# Nanobody substitutions against a YgjP-like metallopeptidase domain

The target is a YgjP-like metallopeptidase domain-containing protein from Actinomycetes.

Target sequence: MPALISKWEQKLDLKVPRWSIRRMKTKWGSCNRETRHIWINVELAKKHPDCLEYILVHEMTHYLERNHGERFTTLMDGFMPDWRSRRDQLNDAPLAEEDWEQRRA

Starting nanobody, numbered sequentially along the chain: EVQLVESGGGLVQAGGSLRLSCAASGSVPGIYVSGWYRQAPGKQRVVVASIFSNGDRNYSNSVKGRFTISRDNAKNTVYLQMNSLKPEDTAVYYCWLIDYNLGTYWGQGTQVTVSS

All structures and changes in binding are computed predictions, with no measurement to confirm them.

## N54W/T104Y

The binder's Asn54, in CDR2, grazes target Gln10 and Lys11, while its Thr104, in CDR3, hydrogen-bonds to target Arg71. How does N54W/T104Y alter recognition of the target?

Result: Predicted recognition is about the same, and the starting design remains the running best. Trp54 lies against target Leu12 and Asp13, and Tyr104 against target Glu70 and Arg71. Losing the hydrogen bond and some packing on target Gly78 may offset these gains.

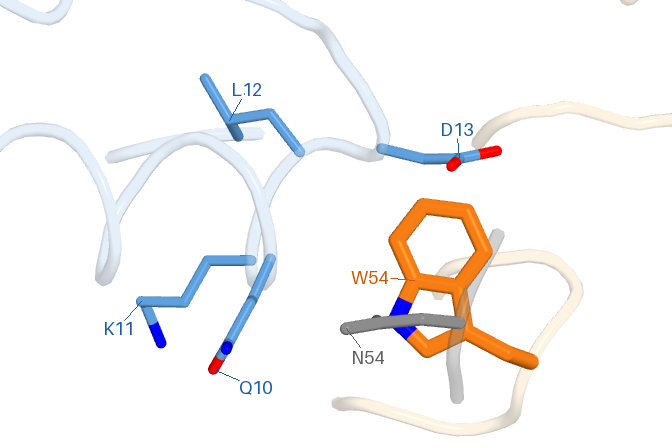
N54W beside target Gln10, Lys11, Leu12 and Asp13, with the old side chain gray, the new one orange and target residues blue. The close-ups each come from a single predicted structure, whose polar contacts are dashed; a bond that most other predictions lack is treated as absent in the text.

## S50Y/L102N

Ser50 in CDR2 hydrogen-bonds to the backbone of target Gly78. Leu102 in CDR3 touches target Leu64 and bonds through its backbone to target Arg71. How would binding shift with S50Y/L102N?

Result: It is predicted to weaken. No reliable pose emerges, so the cause is uncertain, though tyrosine may be too large for serine's place.

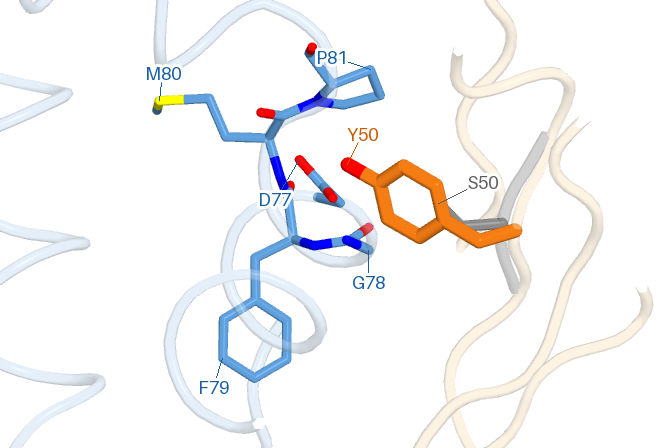
S50Y laid onto the earlier design's pose, beside target residues Asp77 through Pro81.

## I98S

Ile98 in CDR3 rests on Thr74 and Leu75 of a target helix. Is I98S a gain, a loss or neutral for binding?

Result: A predicted loss. The mutant cannot be placed with confidence, but small, polar serine probably gives up useful hydrophobic packing.

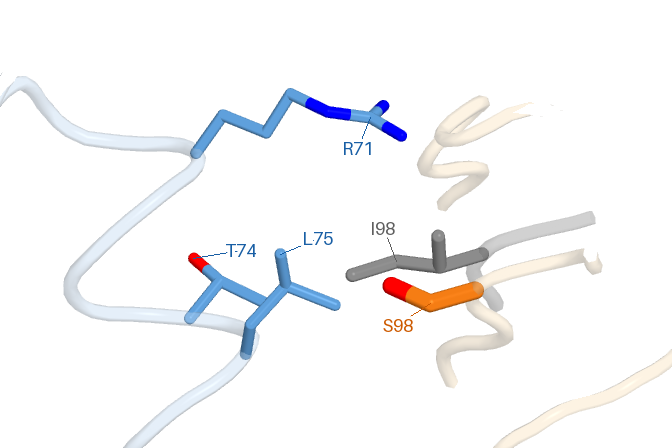
I98S with target Arg71, Thr74 and Leu75.

## Y32R/V33D/N58L

In CDR1, Tyr32 hydrogen-bonds to the target's Leu12 backbone and touches its Leu12, Leu64, Leu75 and Phe79, while Val33 covers target Gly78 and Phe79. Asn58 in CDR2 bonds to those last two backbones and touches target Pro81. Is Y32R/V33D/N58L an upgrade?

Result: No, a predicted downgrade, without a dependable pose. Placing charges against a hydrophobic patch and removing asparagine's hydrogen bonds could each contribute.

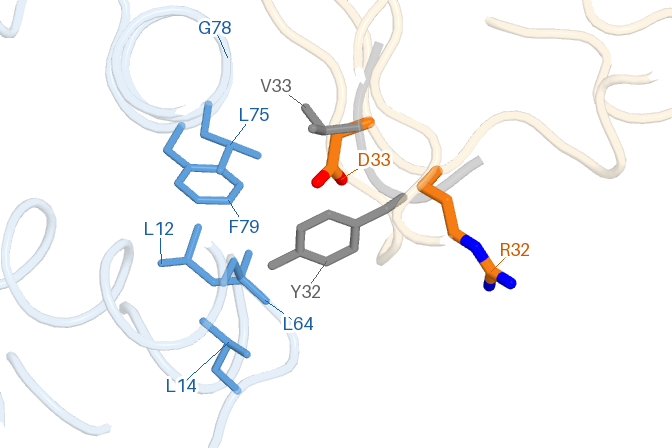
Y32R/V33D with target Leu12, Leu64, Leu75, Gly78 and Phe79.

## F52L

Phe52 in CDR2 contacts target Trp8, Lys11, Gly78 and Phe79. How does F52L alter recognition?

Result: Predicted recognition improves greatly, and this mutant becomes the running best. Leu52 keeps only target Lys11 and Phe79, and binder Asn58 loses its bond to the target's Phe79 backbone. The contacts do not explain the gain; perhaps a smaller hydrophobic side chain fits more comfortably than a rigid ring.

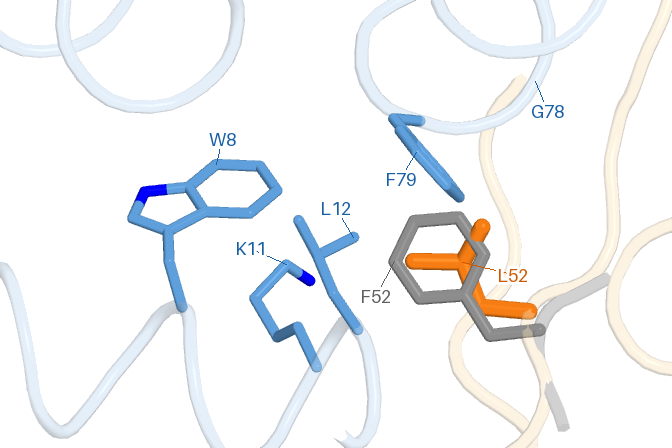
F52L with target Trp8, Lys11, Leu12, Gly78 and Phe79.

## V33I/L102G

The binder's Val33 sits on target Gly78 and Phe79, and its Leu102 meets target Leu64 and Arg71. How would binding shift with V33I/L102G?

Result: It is expected to weaken. Ile33 keeps valine's partners, and Gly102 retains the backbone bond to target Arg71 but loses target Leu64. That packing goes unreplaced, which may explain the cost.

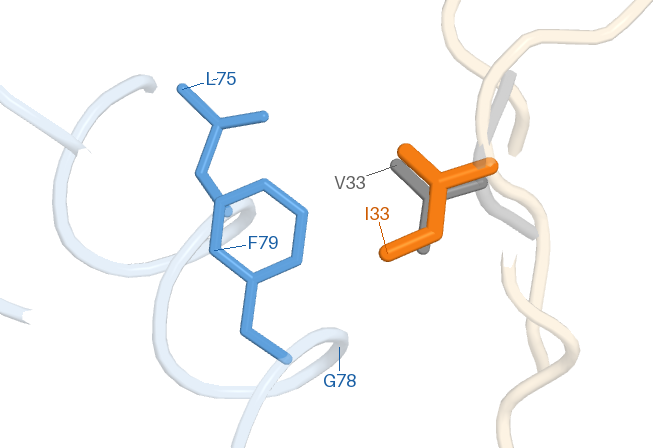
V33I with target Leu75, Gly78 and Phe79.

## I31K/V33I

In CDR1, Ile31 has no lasting target contact, while Val33 touches target Gly78 and Phe79. Is I31K/V33I a gain, a loss or neutral?

Result: Neutral in the prediction, so neither substitution is kept. Lys31 forms a salt bridge with target Asp13, while Ile33 touches only target Phe79. Binder Tyr100 takes over Tyr32's bond to the target's Leu12 backbone, and Tyr32 leaves target Leu64 and Phe79. These exchanges may cancel out.

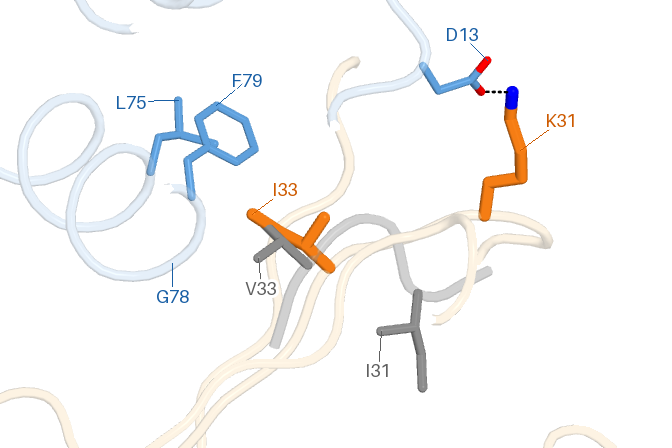
I31K/V33I with target Asp13, Leu75, Gly78 and Phe79.

## V33I/T104D

In the running best, Val33 covers target Gly78 and Phe79, and Thr104 now only brushes target Arg71. Is V33I/T104D an upgrade?

Result: No, a computed downgrade. Ile33 keeps both partners, and binder Tyr100 replaces Tyr32 at target Leu12 and Leu64. Asp104 finds no stable partner despite the nearby arginine, so its charge may be a cost without a return.

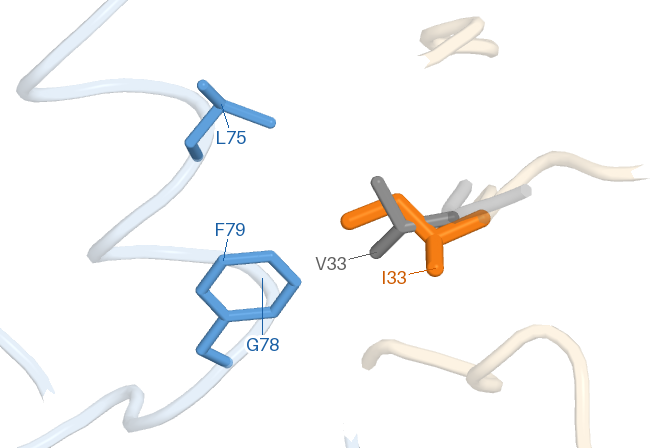
V33I beside target Leu75, Gly78 and Phe79.

## D56E/I98V

Asp56 in CDR2 forms a salt bridge with target Lys11, and Ile98 in CDR3 lies on target Thr74 and Leu75. How does D56E/I98V alter recognition?

Result: Predicted recognition worsens. Glu56 keeps the bridge and adds packing against that lysine, but Val98 no longer reaches target Thr74. Given I98S, shortening position 98 is the likelier cause.

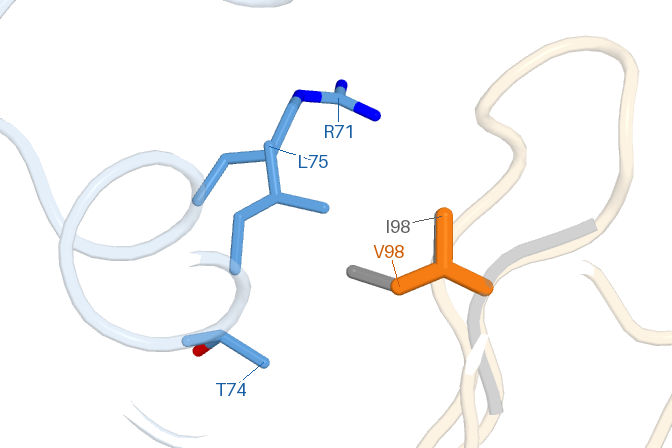
I98V with target Arg71, Thr74 and Leu75.

## T104W

The binder's Thr104 makes only glancing contact with target Arg71. How would binding shift with T104W?

Result: It is predicted to weaken. Trp104 spreads over target Arg71, Thr74 and Leu75, but binder Ile98 loses target Thr74, and binder Leu102 loses its backbone bond to target Arg71. The large ring seems to displace interactions worth more than its own.

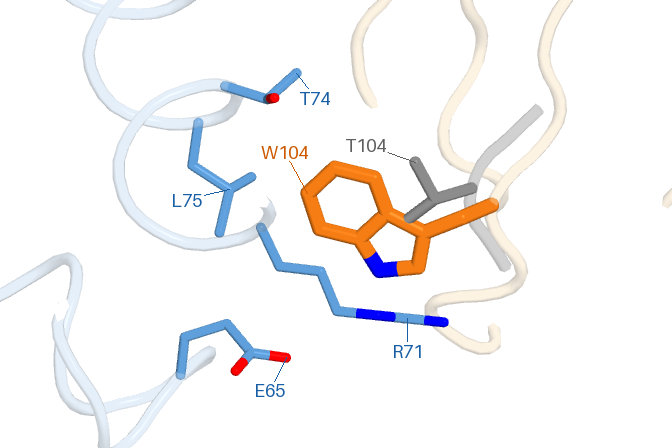
T104W with target Glu65, Arg71, Thr74 and Leu75.

## S50V/Y100F

The binder's Ser50 bonds to the backbone of target Gly78, while Tyr100 in CDR3 skims target Asp13. Is S50V/Y100F a gain, a loss or neutral?

Result: A large predicted loss. Val50 touches target Gly78 and Pro81 but lacks a hydroxyl for the hydrogen bond. Phe100 has no steady contact, and binder Tyr32 loses target Leu64. The missing serine bond is a plausible cause, though neither substitution is isolated.

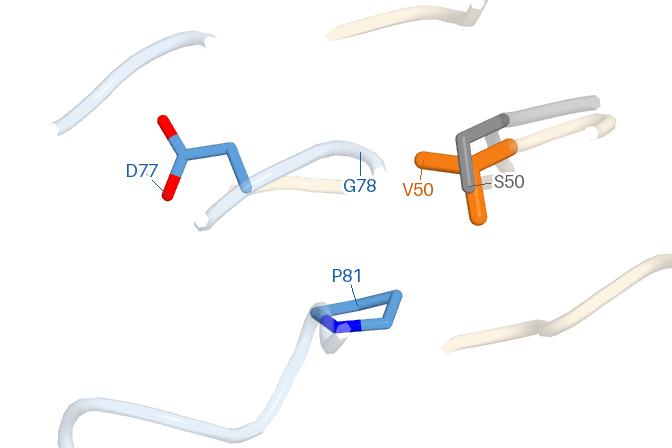
S50V with target Asp77, Gly78 and Pro81.

## L52F/D56G

In CDR2, Leu52 touches target Lys11 and Phe79, and Asp56 pairs with the same lysine. Is L52F/D56G an upgrade?

Result: No, a steep predicted downgrade. Phe52 adds contacts with target Leu12 and Gly78, while Gly56 loses the lysine. Reversing the favorable F52L probably hurts, and removing the side chain at 56 may compound it.

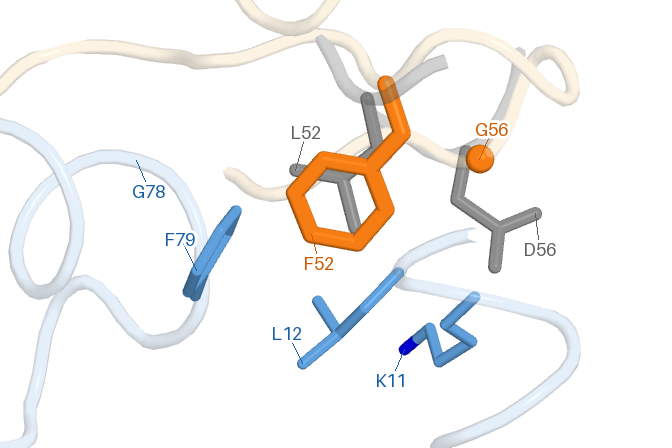
L52F/D56G with target Lys11, Leu12, Gly78 and Phe79.

## V33I/D56V

The binder's Val33 rests on target Gly78 and Phe79, and its Asp56 bridges to target Lys11. How does V33I/D56V alter recognition?

Result: Predicted recognition improves, and both substitutions join F52L in the running best. Ile33 keeps the same partners, while Val56 trades the salt bridge for packing against the lysine. Binder Leu52 shifts from target Lys11 to Leu12, and binder Asn54 gains hydrogen bonds to the target's Gln10 and Lys11 backbones. Better seating of CDR2 may outweigh the lost charge pair, although a contribution from V33I cannot be excluded.

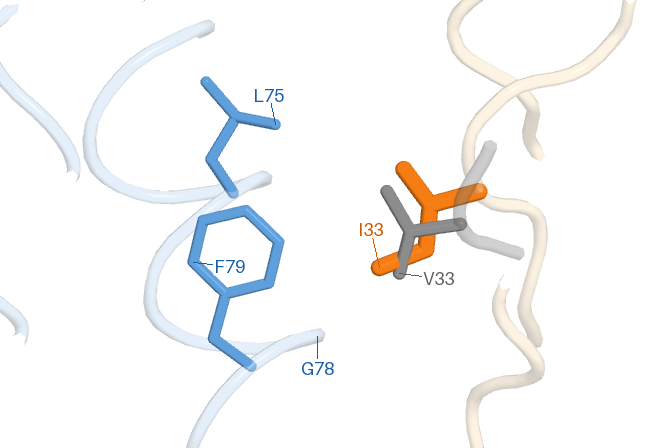
V33I near target Leu75, Gly78 and Phe79.

## L52E/L102I

The binder's Leu52 now lies on target Leu12 and Phe79. Its Leu102 touches target Leu64 and Arg71, with a backbone bond to the latter. How would binding shift with L52E/L102I?

Result: It is expected to weaken sharply. Glu52 keeps only target Phe79, and Ile102 retains its packing but loses the bond. Both a carboxylate in hydrophobic surroundings and branching close to the CDR3 backbone could be costly.

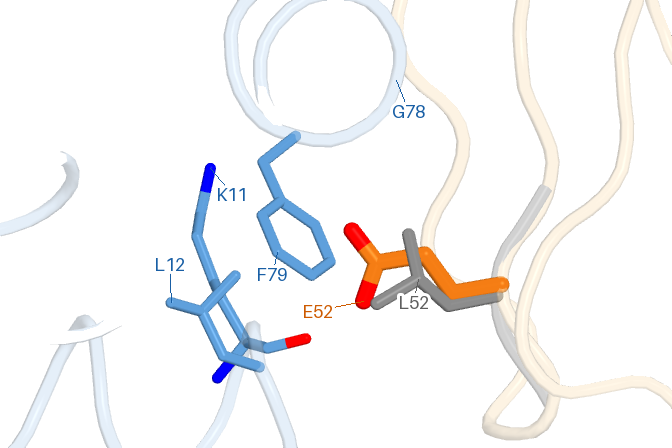
L52E with target Lys11, Leu12, Gly78 and Phe79.

## I31K/D99L/L102G

The binder's Ile31 in CDR1 and Asp99 in CDR3 have no stable target contacts, while its Leu102 meets target Leu64 and Arg71. Is I31K/D99L/L102G a gain, a loss or neutral?

Result: A predicted gain, and all three enter the running best. Lys31 forms a salt bridge with target Asp13 and hydrogen-bonds to its backbone. The backbones of Leu99 and Gly102 bond to target Arg71, and binder Ile33 reaches target Leu75. As binder Tyr32 withdraws, Tyr100 bonds to the target's Leu12 backbone and touches its Leu14.

Neither I31K nor L102G brings a gain in its earlier pairing with V33I, so the benefit may depend on D99L or on this combination reshaping CDR3.

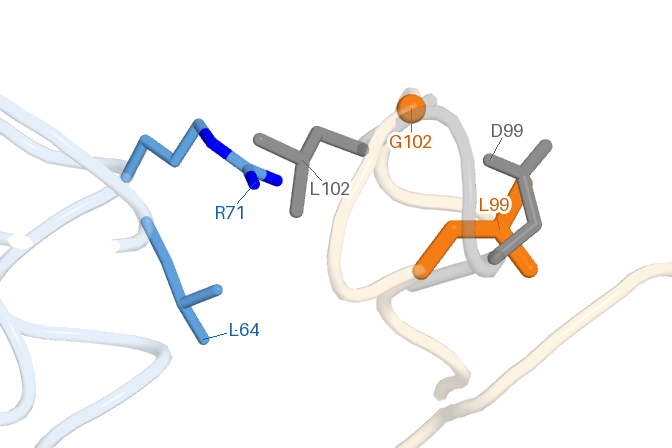
D99L/L102G with target Leu64 and Arg71.

## Y59V/W96Q/Y100F

Tyr59 in CDR2 grazes target Pro81, and Trp96 in CDR3 covers target Thr74 and Gly78. Binder Tyr100 bonds to target Leu12 and Arg71 and nestles among target Leu14, Leu64 and Phe79. Is Y59V/W96Q/Y100F an upgrade?

Result: No, more of a predicted sidegrade, and the running best stands. Val59 still grazes target Pro81, Gln96 scarcely reaches target Thr74, and Phe100 keeps its packing but loses the bond to target Leu12. The contacts do not explain why these losses cost so little.

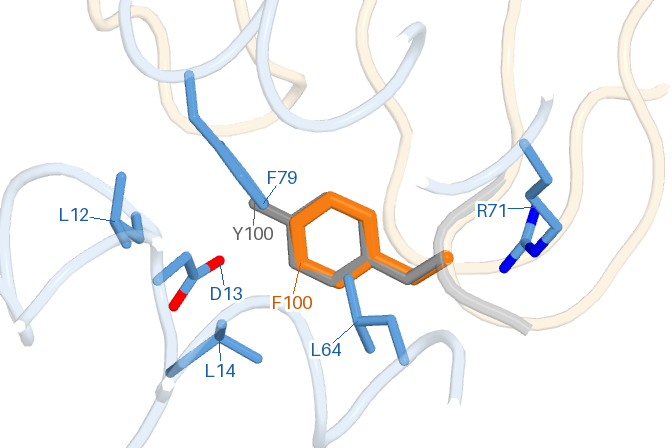
Y100F with target Leu12, Leu14, Leu64, Arg71 and Phe79.

## S50R/Y100F

The binder's Ser50 and Tyr100 hydrogen-bond to the target backbone at Gly78 and Leu12, respectively. How does S50R/Y100F alter recognition?

Result: Predicted recognition worsens greatly. Arg50 bonds to the target's Asp77 backbone instead, and framework residues Tyr37 and Val47 lose packing on target Asp77 and Pro81, respectively. Phe100 behaves as in the preceding, neutral mutant, which points to arginine's bulk as the likely problem.

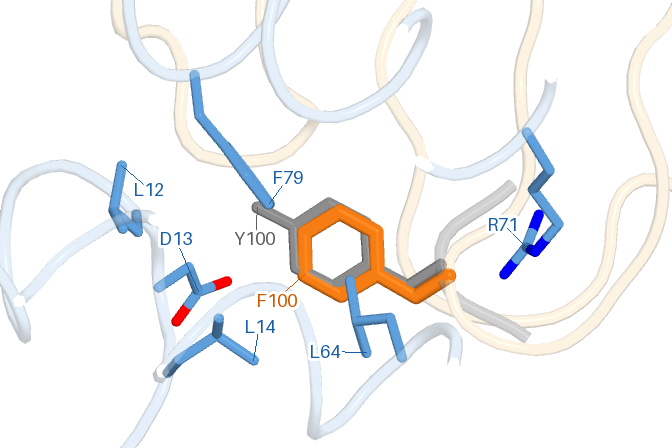
Y100F beside target Leu12, Leu14, Leu64, Arg71 and Phe79.

## N101S

Asn101 in CDR3 lightly touches target Leu64 and Arg71. How would binding shift with N101S?

Result: It is predicted to stay about the same, and the substitution is not kept. Ser101 only brushes target Arg71, suggesting that neither side chain contributes much.

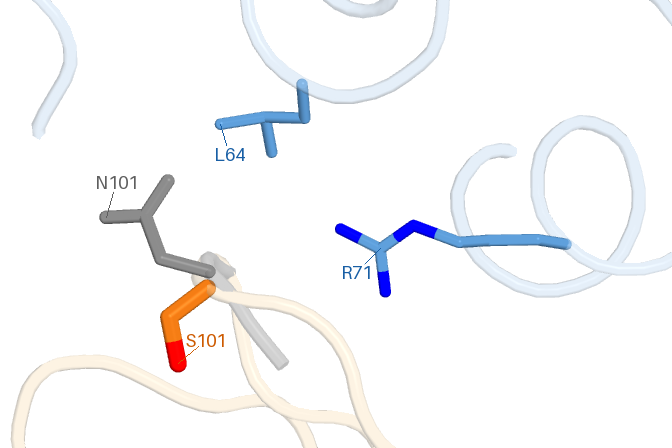
N101S with target Leu64 and Arg71.

## What this target wants from a binder

The overall best carries I31K/V33I/F52L/D56V/D99L/L102G. It is predicted to bind far better than the starting design, with a confidently modelled interface.

Final sequence: EVQLVESGGGLVQAGGSLRLSCAASGSVPGKYISGWYRQAPGKQRVVVASILSNGVRNYSNSVKGRFTISRDNAKNTVYLQMNSLKPEDTAVYYCWLILYNGGTYWGQGTQVTVSS

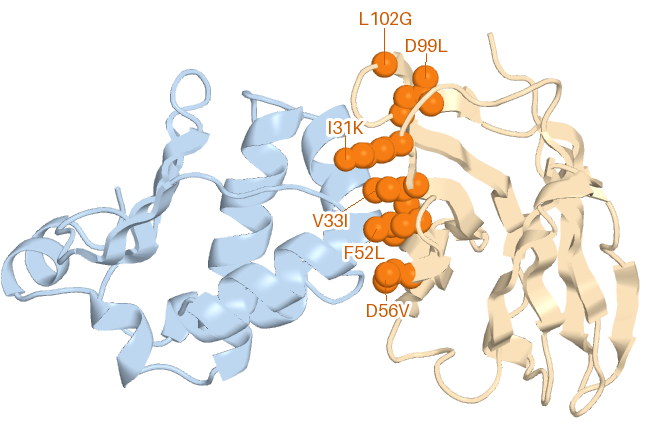
The final complex, with the target pale blue, the binder pale orange and side chains that differ from the start as orange spheres.

The predictions favor aliphatic side chains on the target's helices: Leu52 against target Leu12 and Phe79, Ile98 against target Thr74 and Leu75, and Ile33 against target Leu75, Gly78 and Phe79. Single substitutions support the first two. They also favor small, hydrogen-bonding Ser50 at target Gly78, with binder Tyr37, Val47 and Asn58 holding the surrounding stretch.

Other preferences rest on combined substitutions: a positive Lys31 for target Asp13, a compact Val56 for target Lys11, and a CDR3 with Leu99 and Gly102 that offers its backbone to target Arg71. An aromatic ring at binder position 100 covers target Leu14, Leu64 and Phe79.

In the binder, the predictions disfavor phenylalanine at 52, shortening Ile98 and tryptophan at 104. Mutants that enlarge Ser50 or put charges at 32, 33 or 52 also fare poorly, though always alongside other substitutions. Overall, they favor side chains that fit without disturbing their neighbors over those that simply touch more of the target.